Biochemist: The target is an ABC transporter sequence from Bacillaceae, possibly a single domain: MRDELMRIFANWEKELEKNEWYFSDCYEELTMNLAPFEAFSAIPDVISVLLTVKDSFLLNETIDFLDTLYIIADTTEIHPMLQAECENIRLHIQRFGDNHSHVAWKVLKRMLRISEMP

The starting binder is a nanobody: EVQLLESGGGEVQPGGSLRLSCAASGFTLSKYAMSWYRQAPGKQREWVSYIFRSGRTLYAESVKGRFTISRDNAKNTLYLQMSSLRAEDTAVYYCAKARRPSIGFILYPEFLVWGQGTLVTVKP

Structure prediction before any mutation:
Amino acid sequence: MRDELMRIFANWEKELEKNEWYFSDCYEELTMNLAPFEAFSAIPDVISVLLTVKDSFLLNETIDFLDTLYIIADTTEIHPMLQAECENIRLHIQRFGDNHSHVAWKVLKRMLRISEMP
Amino acid sequence: EVQLLESGGGEVQPGGSLRLSCAASGFTLSKYAMSWYRQAPGKQREWVSYIFRSGRTLYAESVKGRFTISRDNAKNTLYLQMSSLRAEDTAVYYCAKARRPSIGFILYPEFLVWGQGTLVTVKP
């Protein structure tokens, strides 16, 4: 999953200028054949990317992808890596995120019944 | 202007069926991910189903196998076919549109465009 995201991000500004649906289409393609356990197993790679991204637009797209994987995984089980990195993700969003990042993170925490505090 | 108008709600017996419609105007429905949400009295609005631009569908576990989301592109209309209805399905049902095409998923209520809702009541 990490290599696929890095490929999508490599030239994203030019791709988005050509197609305003660029991320939507890429993410649908990446997820169309994922079984629930495969989506859950991909979570560590996506968290790894999330914690390295400093551009707020890419951070939002990465959090959106993480949320999408959890919908496909169809579980409320908190992945061990998500549990371990929860505070680091919060701090990363605080440092590099925007209103979208905070909303996306809040929705994921609510979905998994992790603290619903802002 | 974007508008979403739900219809087809009503009263139904347990085990019954209903088909909800969401007539869309001001945009091409098939170009966006679309969703159904519901809100039972005194509860928070909850996700029911998504349909992606490709036509791929996802369902909440509570409705999987009983509800089917679909669309008719010629009529610019989204549907929710509900069957095997239960008392816990009683709610106001809302259709929703993703606000922006570059945000590919309809996961965030704050970023959705909503219809006014249609009431479904499953009699005890």
């Amino acid at each position: 999953m990490r290599d696929e995201l890095m490929r999508i991000f490599a030239n994203w500004e030019k791709e988005l200028e050509k197609n305003e649906w660029y991320f939507s289409d890429c993410y649908e393609e990446l997820t169309m054949n994922l079984a629930p356990f495969e989506a859950f197993s991909a979570i560590p790679d996506v968290i790894s990317v999330l914690l390295t991204v400093k551009d707020s637009f890419l951070l939002n797209e990465t959090i959106d992808f993480l949320d999408t994987l959890y919908i496909i995984a169809d579980t409320t089980e908190i992945h061990p890596m998500l549990q371990a990195e929860c505070e680091n993700i919060r701090l990363h969003i605080q440092r590099f995120g925007d209103n979208h990042s905070h909303v996306a993170w809040k929705v994921l925490k609510r979905m998994l019944r992790i603290s619903e505090m802002p | 202007e974007v508008q979403l108008l739900e219809s087809g709600g009503g009263e139904v017996q347990p085990g019954g069926s209903l088909r909800l419609s969401c007539a869309a105007s001001g945009f091409t429905l098939s170009k966006y991910a679309m969703s159904w949400y519901r809100q039972a009295p005194g509860k928070q609005r909850e996700w029911v189903s998504y349909i992606f631009r490709s036509g791929r569908t996802l369902y909440a576990e509570s409705v999987k196998g009983r509800f089917t989301i679909s669309r008719d592109n010629a009529k610019n209309t989204l549907y929710l076919q509900m069957s095997s209805l239960r008392a816990e399905d009683t709610a106001v049902y809302y259709c929703a549109k993703a606000r922006r095409p570059s945000i590919g998923f309809i996961l965030y209520p704050e970023f959705l465009v909503w219809g006014q809702g249609t009431l479904v009541t499953v009699k005890p």

Where do they meet?

Structural biologist: On a mostly helical target surface, where hydrophobic W21, I71 and V103 lie among acidic D25, E28, D64 and D67. All three binder CDR loops make contact, along with some framework. Numbering is sequential along each chain, with no antibody scheme. The structures and binding effects are all computed from models, not measured.

Biochemist: Call the best design so far the template. The first step is binder I103→F in CDR3, where isoleucine has no steady target contact. Would I regret ordering it?

Structural biologist: No, predicted binding improves, and this becomes the template. The phenylalanine lies against target S24, Y27, E28 and T68, while binder L58 and L107 gain contacts. The ring probably fills a space between helices that isoleucine cannot.

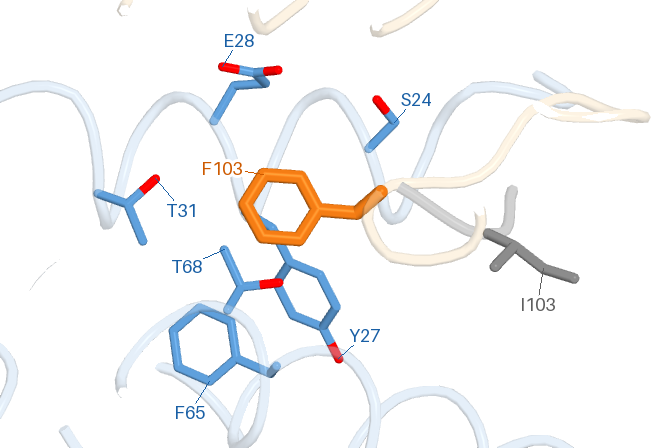
Binder I103→F near target Y27, E28 and T68, with the old side chain in gray overlaid on the new pose, the new one in orange and target residues in blue. The close-ups each come from a single predicted structure, whose polar contacts are dashed; the text goes by what most predictions agree on, which may be fewer bonds.

Biochemist: In CDR2, binder R53 touches target W21, hydrogen-bonds to S24 and E28, and forms a salt bridge with D25. Would R53→S lose grip?

Structural biologist: Yes, its predicted grip loosens greatly. No reliable pose emerges, but serine presumably lacks the reach and charge to serve this acidic patch.

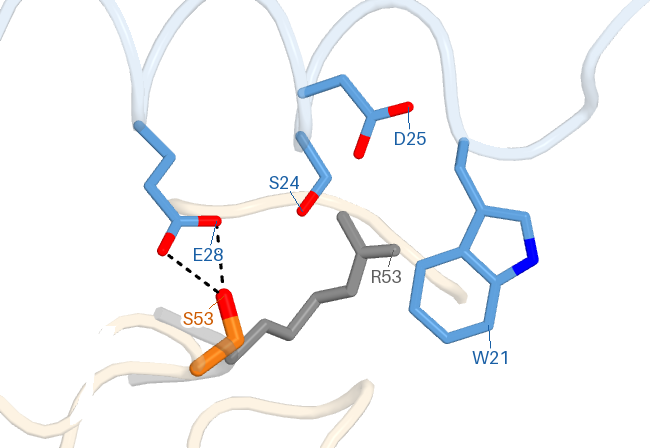
Binder R53→S with target W21, S24, D25 and E28.

Biochemist: Binder F52 rests on target E28, and binder L107 on target D67, T68 and I71. My colleague thinks F52→H with L107→D binds more poorly. Is that true?

Structural biologist: Yes, far more poorly in the prediction, with no dependable pose. Aspartate beside target D67 could bring repulsion and forfeit hydrophobic packing, though the histidine may also contribute.

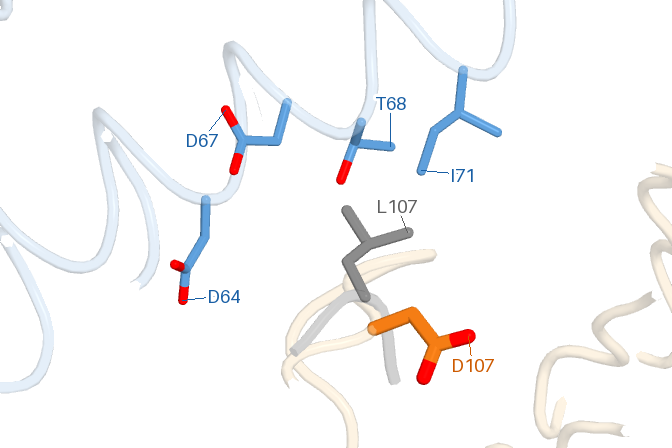
Binder L107→D with target D64, D67, T68 and I71.

Biochemist: Binder L58, in CDR2, sits against target I71 and I72. Can L58→I out-bind the template?

Structural biologist: No, it is predicted to fall short. Isoleucine keeps only target I71. Binder R53 and R56 lose backbone-mediated hydrogen bonds, although R56 gains a bond to target T31. Branching close to the backbone may nudge the loop out of place.

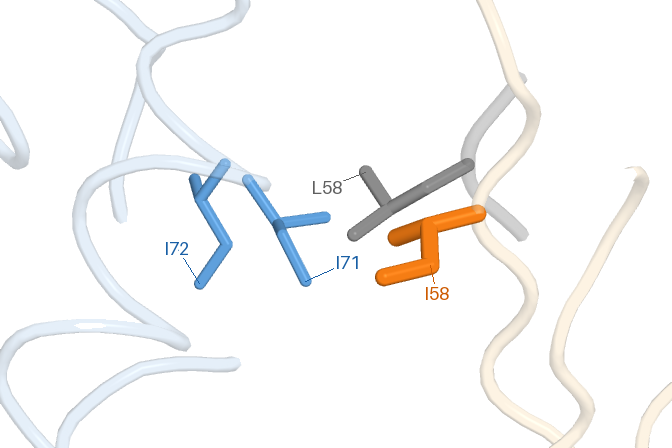
Binder L58→I with target I71 and I72.

Biochemist: I need something at least as good as the template. Binder K31, in CDR1, leans on target W21. Does K31→T clear that bar?

Structural biologist: No, its computed binding is weaker. Threonine only grazes the tryptophan, and CDR2 contacts rearrange. It is probably too short to lie across the ring as lysine can.

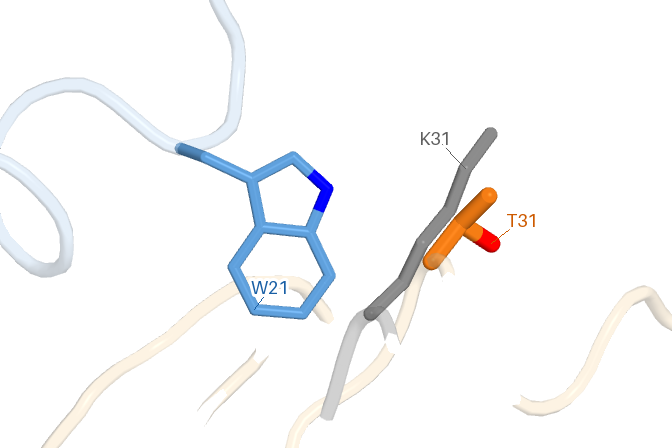
Binder K31→T with target W21.

Biochemist: Back to binder R53, with its target partners W21, S24, D25 and E28. Would I regret ordering R53→N?

Structural biologist: Probably; predicted binding gets much worse, and the pose is uncertain. Asparagine can form hydrogen bonds, but like serine it is short and neutral, so polarity alone seems insufficient.

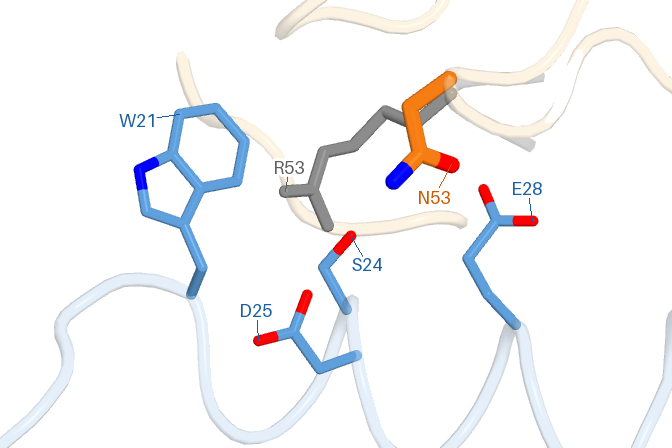
Binder R53→N, overlaid on the earlier pose, with target W21, S24, D25 and E28.

Biochemist: Binder L58→A shortens the leucine that meets target I71 and I72. Would that variant lose grip?

Structural biologist: No, its modelled grip tightens, and it becomes the template. Alanine scarcely reaches target I71, so the contacts don't explain the gain. Perhaps a small residue lets CDR2 settle more comfortably than either leucine or isoleucine does.

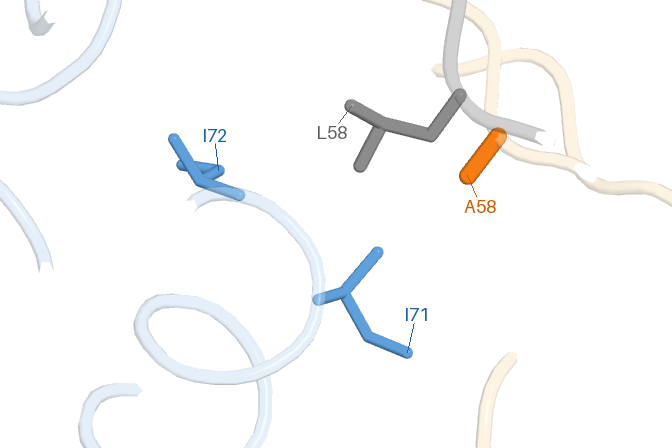
Binder L58→A with target I71 and I72.

Biochemist: Binder K31 touches target W21, and binder F105, in CDR3, touches target H100. My colleague expects K31→I with F105→Q to bind more poorly. Your opinion?

Structural biologist: The pair is predicted to bind more strongly, and both mutations enter the template. Each position keeps its partner. The backbone of binder S102 gains a hydrogen bond to target S24, and binder Y108 reaches target H100. CDR3 may be seated better, but this step cannot apportion credit.

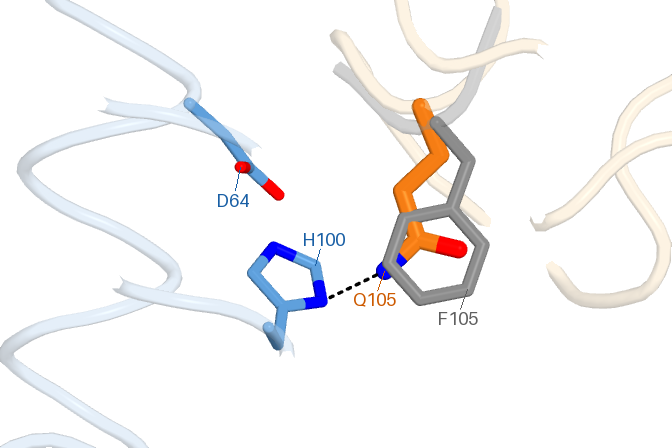
Binder F105→Q with target D64 and H100.

Biochemist: Binder F103 now nestles among target Y27, E28, T31, F65 and T68. Can F103→Q out-bind the template?

Structural biologist: No, it falls far short in the prediction. Glutamine merely brushes target H100, and binder S102, Q105 and E110 lose contacts. The aromatic ring appears to anchor CDR3 in a way a flexible polar side chain cannot.

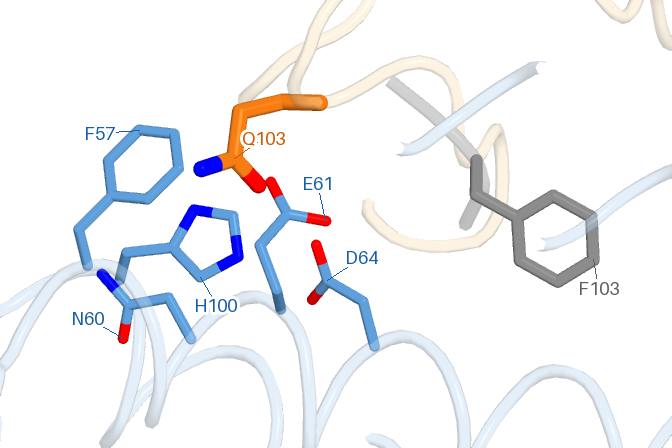
Binder F103→Q, with the old binder overlaid on the new pose, near target F57, E61, D64 and H100.

Biochemist: Binder I31→K restores lysine where isoleucine rests on target W21. Is that at least as good as the template?

Structural biologist: Yes, it is predicted to surpass it, and becomes the template. Lysine touches the same tryptophan, and its positive charge may suit the ring and the acidic surroundings. This also isolates binder F105→Q as the helpful half of the earlier pair, perhaps because glutamine better suits the polar target H100.

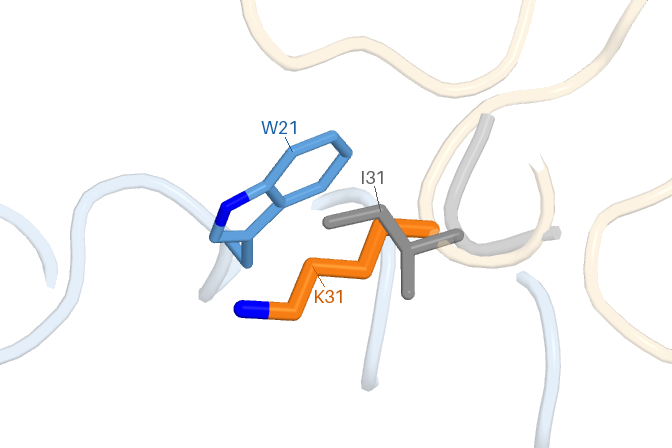
Binder I31→K with target W21.

Biochemist: Next door, binder Y32 also contacts target W21. Is Y32→T an order I'd regret?

Structural biologist: Not really; predicted binding is about the same, though the template keeps tyrosine. Threonine still meets target W21, while binder R53 loses its contact there. An aromatic ring seems optional at this position.

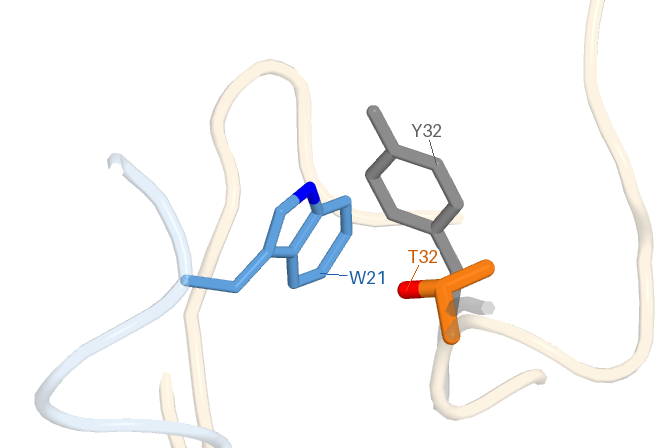
Binder Y32→T with target W21.

Biochemist: Binder S54 hydrogen-bonds to target E28, and the backbone of binder S102 to target S24. Would S54→G with S102→P lose grip?

Structural biologist: Yes, the computed grip loosens sharply. Glycine bonds to target E28 through its backbone, but proline loses target S24 and only skims E61. Binder F103 also leaves target T31. Proline restricts the backbone and lacks an amide hydrogen, so it may distort CDR3, although neither mutation is tested alone.

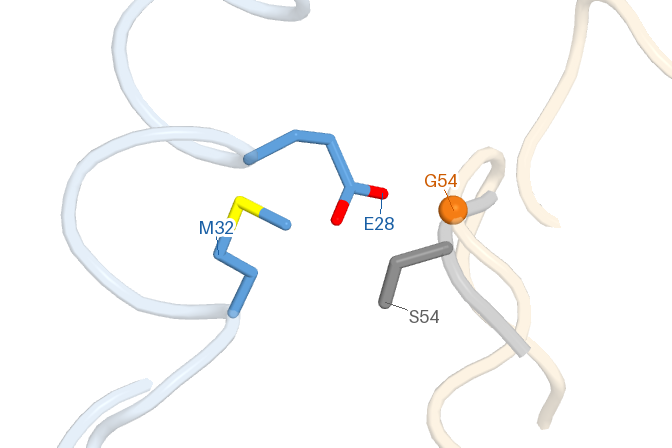
Binder S54→G with target E28 and M32.

Biochemist: In CDR3, binder Y108 hydrogen-bonds to target D64 and D67 and lies against target V103, A104 and V107. Does Y108→D bind more poorly, as my colleague thinks?

Structural biologist: Yes, the predicted loss is large. Aspartate retains only target V103, and binder S102, F103 and L107 lose contacts. Tyrosine offers a ring to the hydrophobic patch and a hydroxyl to the acids, whereas aspartate probably repels those acids.

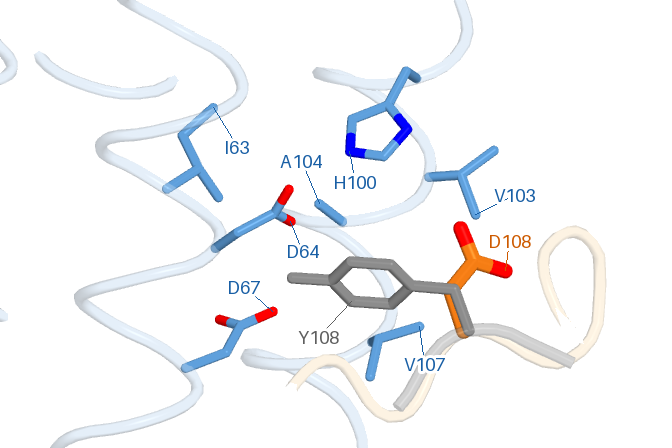
Binder Y108→D with target D64, D67, V103, A104 and V107.

Biochemist: Binder Y59 has no consistent target contact, and binder G104 just grazes target D64 and T68. Can Y59→A with G104→Y out-bind the template?

Structural biologist: No, it is expected to fall far short. Alanine makes no steady contact either. The new tyrosine meets target Y27, E61 and D64, hydrogen-bonding to E61, but binder F52, S102 and F103 each lose a contact despite gains elsewhere. Its bulk may displace the loop, or removing binder Y59 may unsettle CDR2.

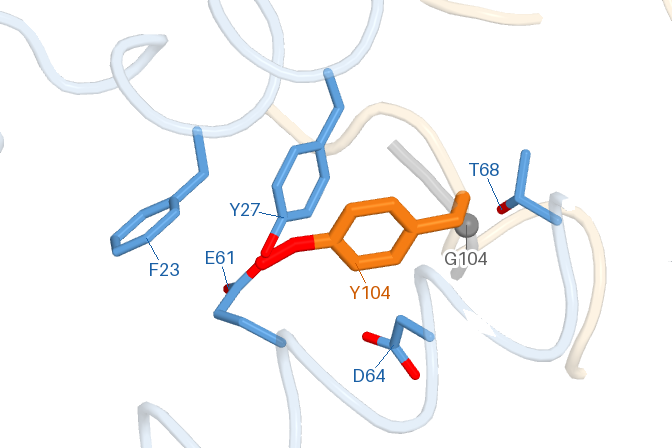
Binder G104→Y with target Y27, E61, D64 and T68.

Biochemist: Binder K31 lies on target W21, and binder F111, in CDR3, on target H100 and V103. Does K31→R with F111→D at least match the template?

Structural biologist: No, predicted binding is much weaker. Arginine keeps target W21, but aspartate hardly reaches target H100, and binder S102, F103 and Q105 lose contacts. Lost aromatic packing is the likelier cause, though arginine's effect isn't isolated.

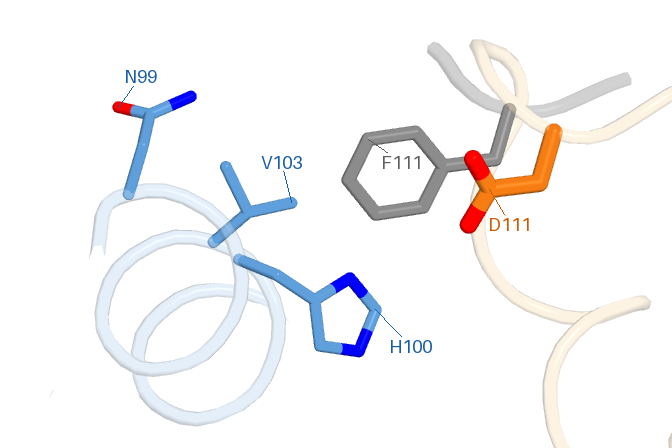
Binder F111→D with target N99, H100 and V103.

Biochemist: Which design ranks best overall?

Structural biologist: The one carrying L58→A, I103→F and F105→Q: EVQLLESGGGEVQPGGSLRLSCAASGFTLSKYAMSWYRQAPGKQREWVSYIFRSGRTAYAESVKGRFTISRDNAKNTLYLQMSSLRAEDTAVYYCAKARRPSFGQILYPEFLVWGQGTLVTVKP

It is predicted to bind far better than the start, with a confidently modelled interface.

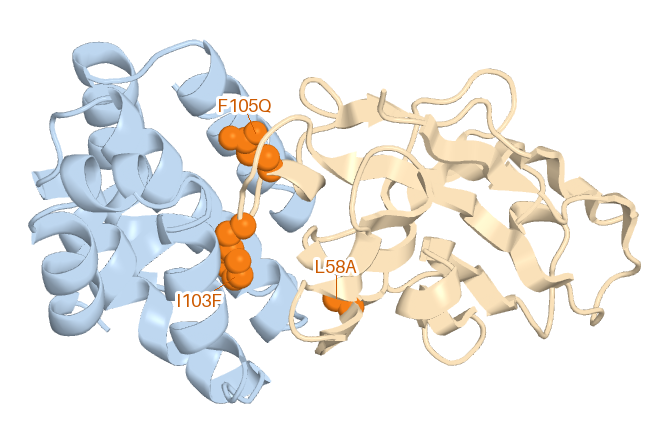
The final complex, with the target in pale blue, the binder in pale orange and side chains that differ from the start as orange spheres.

Biochemist: So what does this target want from a binder?

Structural biologist: The predictions favor three anchors on the binder: an aromatic F103 between target Y27 and T68, a long, positive R53 reaching target D25, and Y108, which pairs hydrophobic packing with hydrogen bonds to target D64 and D67.

Around these, they favor lysine at binder position 31, a small residue at 58 and glutamine at 105, while 32 accepts tyrosine or threonine. Keeping binder L107 and F111 hydrophobic, G104 small and S102 free of proline also looks prudent, though that evidence comes from paired mutations. They disfavor shortening the arginine, swapping the anchoring phenylalanine for a polar residue, and bringing aspartate up against the target's acidic helix.